Sequence variants of a minibinder against a BlaI/MecI/CopY family regulator

The target was a BlaI/MecI/CopY family transcriptional regulator from Propionibacteriaceae.

Target sequence: MPILGDLEHAVMDVLWARHAPTPVRDVHEELARGREIAYTTVMTVLDRLAKKGVVARQLDGRAWLYEPARSRLDLHVATVNEALDGLTDEERSEVLRRVVSEAPLVAAVGDA

Starting binder: SAEEALEEAMDKLHEVFHEIFELHEKGLGGDEEAVESIAQGLVDVYAAFGKPSPSKEELKRILRRIAAMDDDEESDFMEEYFQ

Backbone model:
Amino acid sequence: MPILGDLEHAVMDVLWARHAPTPVRDVHEELARGREIAYTTVMTVLDRLAKKGVVARQLDGRAWLYEPARSRLDLHVATVNEALDGLTDEERSEVLRRVVSEAPLVAAVGDA
Amino acid sequence: SAEEALEEAMDKLHEVFHEIFELHEKGLGGDEEAVESIAQGLVDVYAAFGKPSPSKEELKRILRRIAAMDDDEESDFMEEYFQ
């Protein structure tokens, strides 16, 4: 499972929120509210995500529709595991300790 | 209507882009039948948007180059070239 870049994550956030197969136009409209982005860029990203097995696509009449092939949680777990790839067991443990201690649930205002 | 014509043009653009992405994914820059077919699709897309098209030979050259690009390079090229 490959690591996703910022734009790929933004596209997936749109798809996970839609709960239905979604045309490129709708993905583009949502993303364009928060950034300058070309329609063709959105098409390119969606095809990349389909190649990676992260989204599924289907042709409904003349319109291509996209929907997640992986859950949000599954993808985040895969991304974390990929980011830890190549670390020793000791390094992995240390990274995980730091992540947990800095998380919102344990990253208290006390900086302890 | 103008809105219906625009929608048809966007559908055609999406169809041709899908073919370009498959050409790139499968590395088919040497498949002249595929390159010719996609180049003609691009000519039709330019016409649908009321824009002058590059020559078909220029489009074929670009398609062969796209087929050889890595994923990041292809994405940047597609975004810049096909505004």

All structures and outcomes here came from prediction, and none was measured.

The first design, E25I+E79S, scored level with the starting binder, which remained the current lead. It removed glutamates from binder helices 1 and 4, but neither sequence could be placed reliably on the target, so there were no contacts to compare.

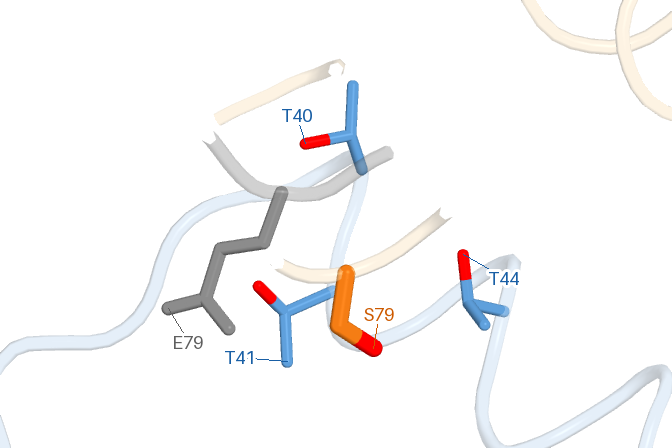
Binder edit E79S near target Thr40, Thr41 and Thr44, with the old side chain gray, the new one orange and target residues blue. Each close-up shows one of several predicted models, with close polar atoms joined by dashes; the text counts only contacts that most of the models share.

H24D was predicted to be deleterious. Aspartate adds negative charge to helix 1 and is a poor helix former, but with the binding mode undefined, either explanation was a guess.

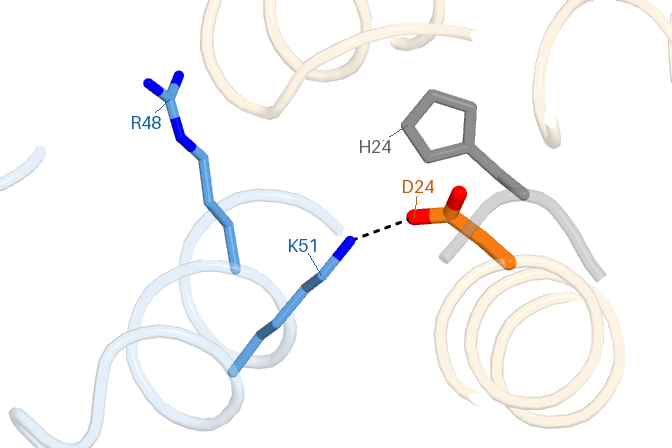
H24D beside target Arg48 and Lys51.

S75D also scored below the current lead. It put another carboxylate into the already acidic helix 4, and there was still no dependable complex to explain the loss.

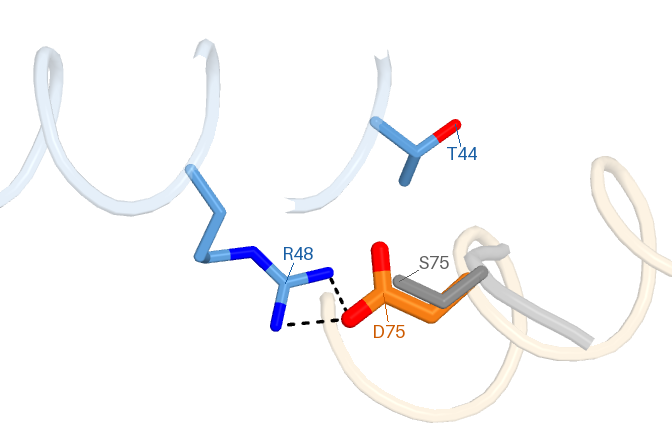
S75D with target Thr44 and Arg48.

For F17T+F21Y+D71E, the predicted effect was deleterious. Helix 1 lost one aromatic ring and gained a hydroxyl on another, while an acid in helix 4 grew longer. Docking stayed uncertain, though the reduced hydrophobic surface was a plausible cost.

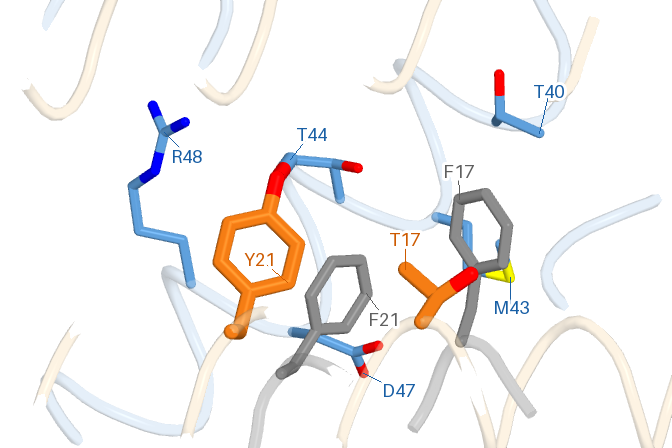
F21Y and F17T near target Thr40, Met43, Thr44 and Asp47.

H14T+I38A+S75E was predicted to be neutral. Smaller side chains in helices 1 and 2 and an added acid in helix 4 left the binder without a settled position on the target.

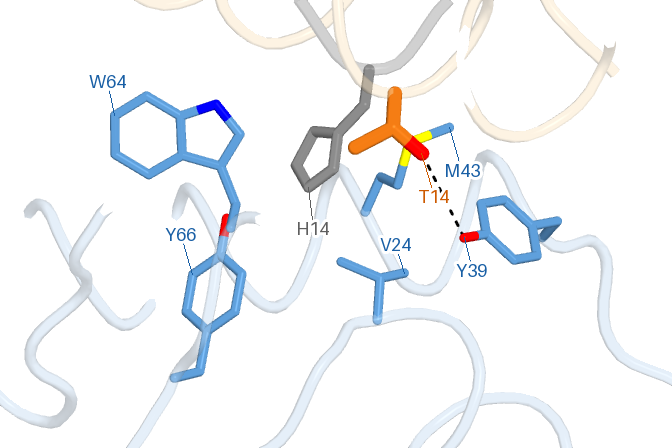
H14T among target Val24, Tyr39, Met43 and Trp64.

The design carrying E8R+L13G+H18E scored below the current lead. All three edits lay in helix 1, which glycine may have destabilized, but without a trustworthy complex this could not be separated from the charge changes.

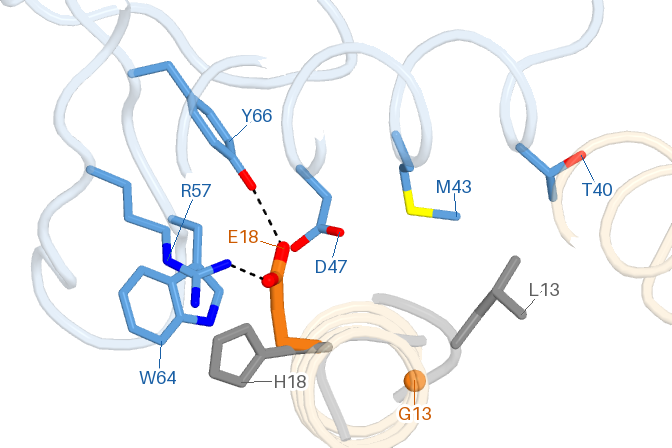
H18E and L13G with target Thr40, Met43, Arg57, Trp64 and Tyr66.

E25M+E79R was predicted to be deleterious. Replacing the same glutamates with isoleucine and serine had been neutral, so the incoming side chains were the likelier problem, although no contacts could be assigned.

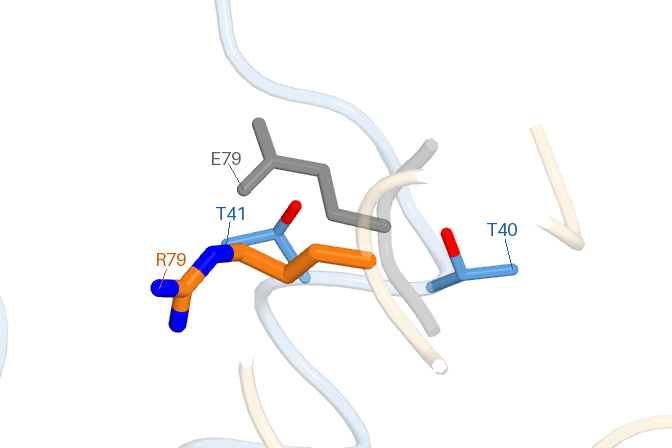
E79R beside target Thr40 and Thr41.

On its own, D71E scored about the same as the current lead, again with no clear binding mode. This suggested that the earlier loss with F17T+F21Y+D71E came from changing one or both phenylalanines.

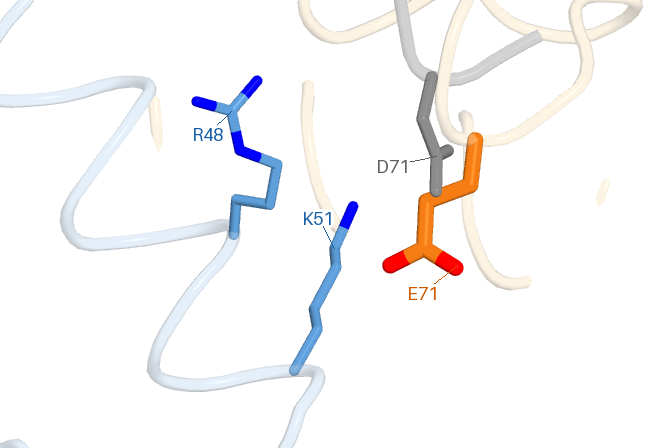
D71E near target Arg48 and Lys51.

M10Y+D11Q scored far above the starting binder and became the current lead. For the first time, the binder took up a well-defined position. In helix 1, Tyr10 lay against target Arg25 and Tyr39, while Gln11 rested on the target's loop residue Arg62 and hydrogen-bonded to its backbone. A tyrosine ring offers a broader, more rigid face than methionine, which may have suited those flat neighbors, but this design alone could not divide the credit between the edits.

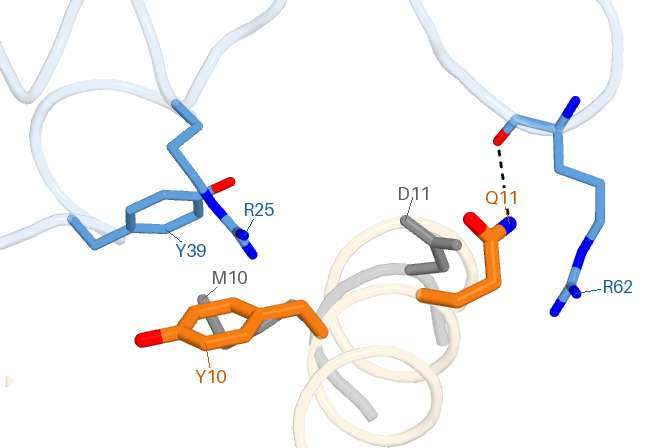
M10Y and D11Q with target Arg25, Tyr39 and Arg62.

F21T+M78H+E79Q was predicted to be strongly deleterious. In the current lead, binder Phe21 covered target Met43, Thr44 and Asp47, with its backbone hydrogen-bonded to target Lys51. From helix 4, Met78 and Glu79 met target Thr44 and Thr41, respectively. The variant no longer docked reliably, plausibly because threonine and histidine could not replace the nonpolar packing along this target helix.

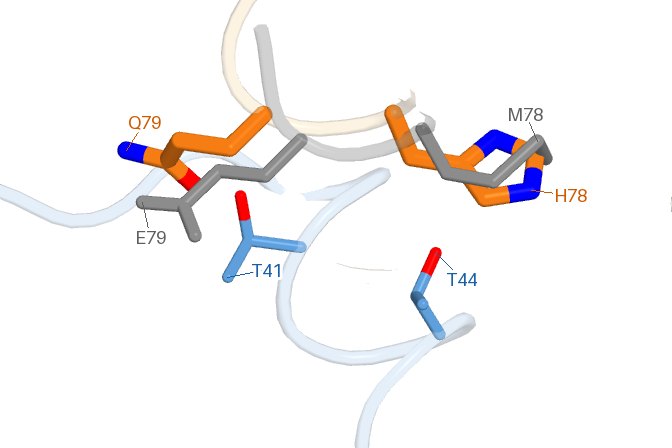
E79Q and M78H, laid onto the earlier design's pose, beside target Thr41 and Thr44.

Y10M+F21Y+Y81F scored far below the current lead, and the binding mode again became uncertain. Binder Tyr81 had made no consistent contact with the target, so suspicion fell on the other positions. Methionine removed the ring that had met target Arg25 and Tyr39, and a hydroxyl at binder position 21 may have fitted poorly. Keeping Gln11 was not enough to compensate.

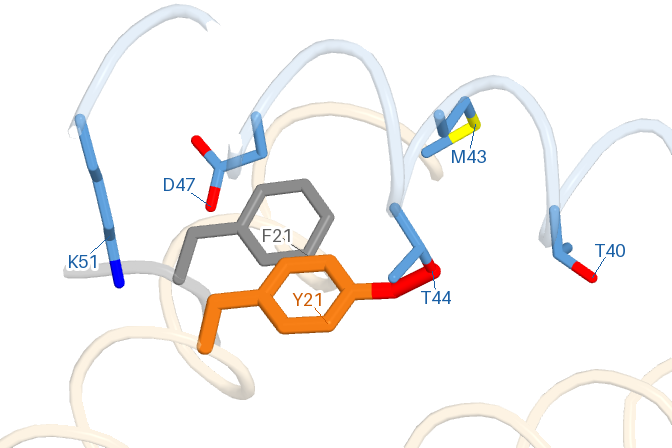
F21Y near target Met43, Thr44, Asp47 and Lys51.

Q11D+H14E+E36D was predicted to be beneficial, and all three edits passed into the current lead. Like the histidine before it, binder Glu14 hydrogen-bonded to target Tyr39 and packed against Tyr39 and Met43, but it also reached target Val24. Nearby, binder His18 gained a hydrogen bond to target Tyr66. The hold on target Arg62 loosened: the restored Asp11 only grazed it, without the backbone hydrogen bond, and binder Glu8 lost its salt bridge to it. Position 36, in binder helix 2, made no lasting target contact with either side chain. Glu14 was therefore the likeliest source of this gain, and Tyr10 of the earlier one, though neither was tested alone.

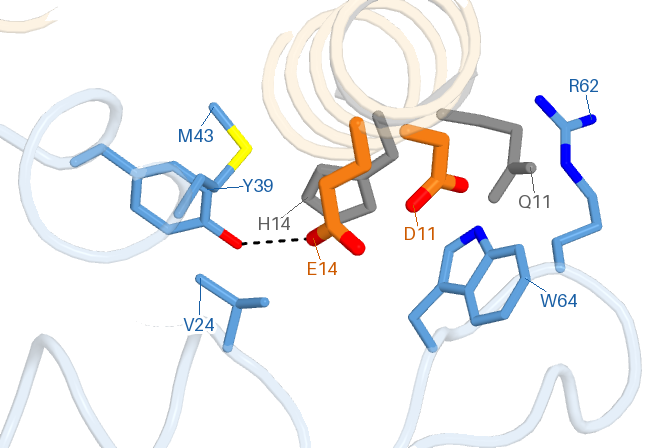
H14E and Q11D with target Val24, Tyr39, Met43 and Arg62.

With E7Q+S75D+F82S, the design scored far below the current lead and lost its defined placement. Binder Glu7 had only brushed target Arg25, and Ser75 had been just as marginal at target Thr44 and Arg48. Binder Phe82, however, had both packed against target Thr40 and hydrogen-bonded to it through the backbone. Losing that ring was a plausible cause, but S75D had been deleterious by itself and may have contributed.

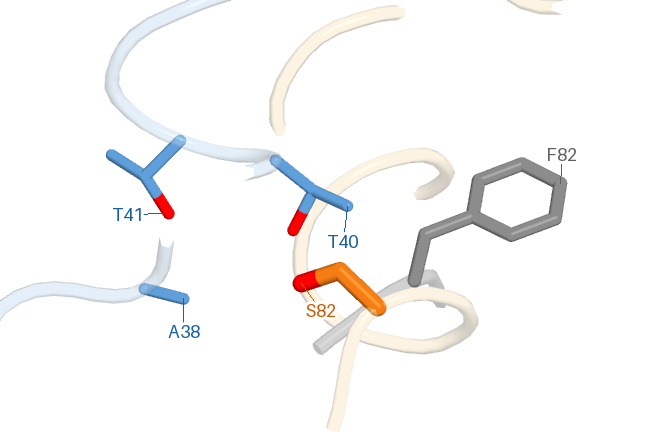
F82S, laid onto the earlier design's pose, near target Ala38, Thr40 and Thr41.

H18N+E25D was predicted to be neutral and was not carried forward. Binder His18 had leaned on target Trp64 and hydrogen-bonded to Tyr66, whereas Asn18 bonded to target Arg57. Binder Glu25 had scarcely reached the target, while Asp25 formed a salt bridge with target Lys51 but came close to the like charge of Asp47. Binder Glu74 also paired with that lysine. The gains and losses apparently canceled.

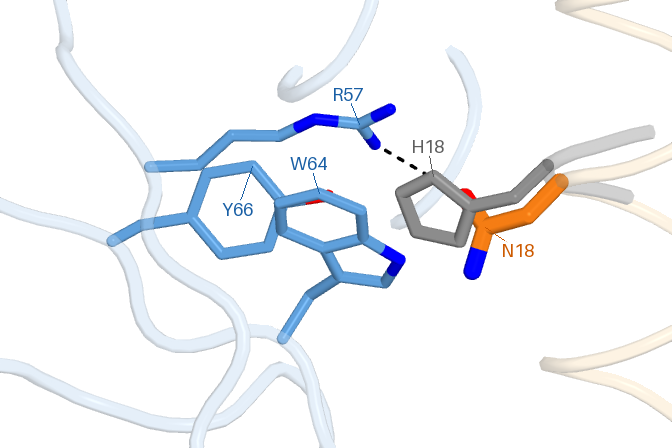
H18N beside target Arg57, Trp64 and Tyr66.

E14Y+H24W scored far below the current lead, with no convincing complex remaining. Binder Glu14 had fitted among target Val24, Tyr39 and Met43, and binder His24 had hydrogen-bonded to target Lys51. Tyrosine may have been too large for the first site, and tryptophan lacks the ring nitrogen acceptor that histidine can offer a lysine. Either edit could have been responsible.

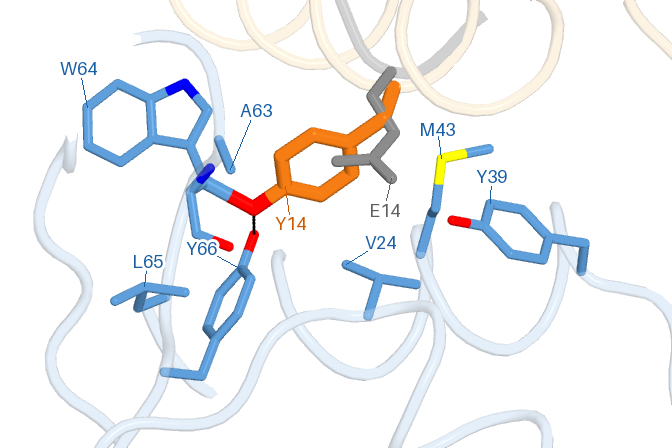
E14Y among target Val24, Tyr39, Met43, Trp64 and Tyr66.

For F17Y+D72A, the prediction was strongly deleterious. Binder Tyr17 still sat against target Thr40 and Met43, as phenylalanine had, and binder position 72 had no persistent target contact before or after. Elsewhere, binder Phe82 lost its packing against Thr40. The added hydroxyl may have disturbed that shared patch, but the contacts did not fully explain so large a drop.

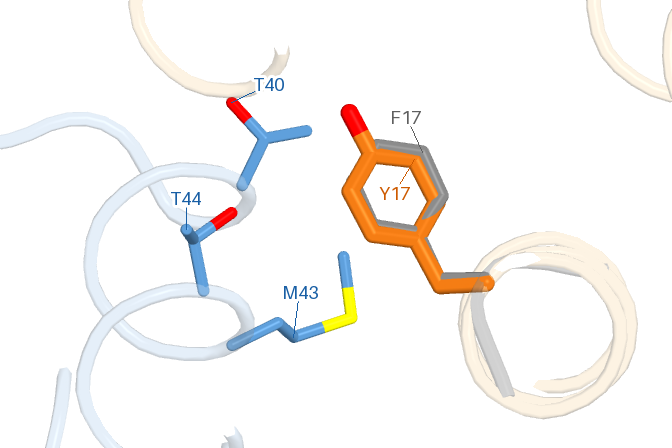
F17Y with target Thr40, Met43 and Thr44.

E79I scored above the current lead and replaced it. In helix 4, Ile79 lay against target Thr41 and Thr44, just as glutamate had. Since the partners were unchanged, the gain probably reflected chemistry: a branched hydrocarbon can meet threonine methyl groups without the cost of partly burying a charge.

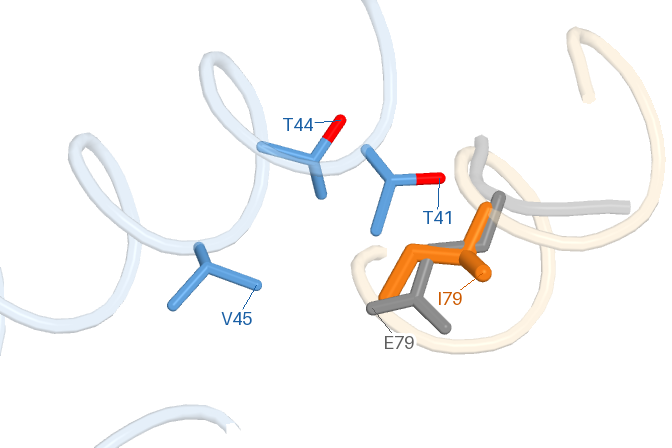
E79I beside target Thr41, Thr44 and Val45.

That design was the best overall. It differed from the starting binder by M10Y+H14E+E36D+E79I, scored far above it, and had a confidently predicted interface.

Final binder: SAEEALEEAYDKLEEVFHEIFELHEKGLGGDEEAVDSIAQGLVDVYAAFGKPSPSKEELKRILRRIAAMDDDEESDFMIEYFQ

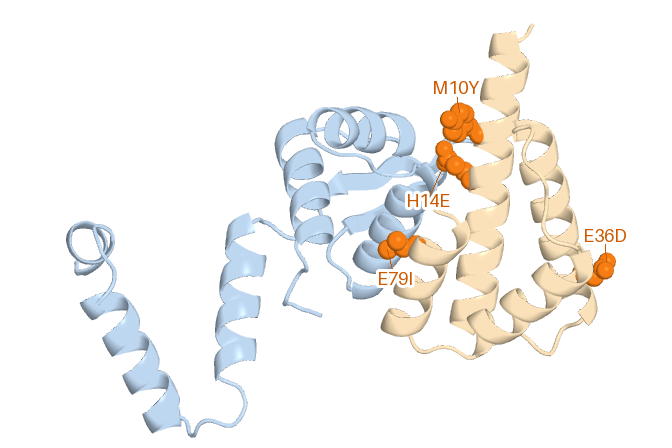
The whole final complex, with the target pale blue, the binder pale orange and side chains that differ from the start as orange spheres.

Taken together, the predictions favored a binder whose helices 1 and 4 covered the target helix around Tyr39 to Asp47 with mostly nonpolar side chains. On the binder, that meant tyrosine at 10 against target Tyr39, Leu13 and Phe17 over target Thr40 and Met43, and Phe21 over target Met43 and Thr44. Binder Met78, Ile79 and Phe82 completed the cover of the target threonines, with isoleucine at 79 the only improvement isolated by a single edit.

Around this core, the favored side chains were polar. Binder Glu14 hydrogen-bonded to target Tyr39, His18 to target Trp64 and Tyr66, and His24 to target Lys51, although asparagine at 18 was tolerated alongside E25D. In the final model, binder Asp11 and Asp72 formed salt bridges with target Arg62 and Arg48, respectively.

The predictions argued against aspartate at binder positions 24 and 75. With less certainty, because those edits came in groups, they also disfavored small or more polar replacements in the nonpolar core, hydroxyls on Phe17 or Phe21, larger aromatics at 14 or 24, and giving up the ring at position 10.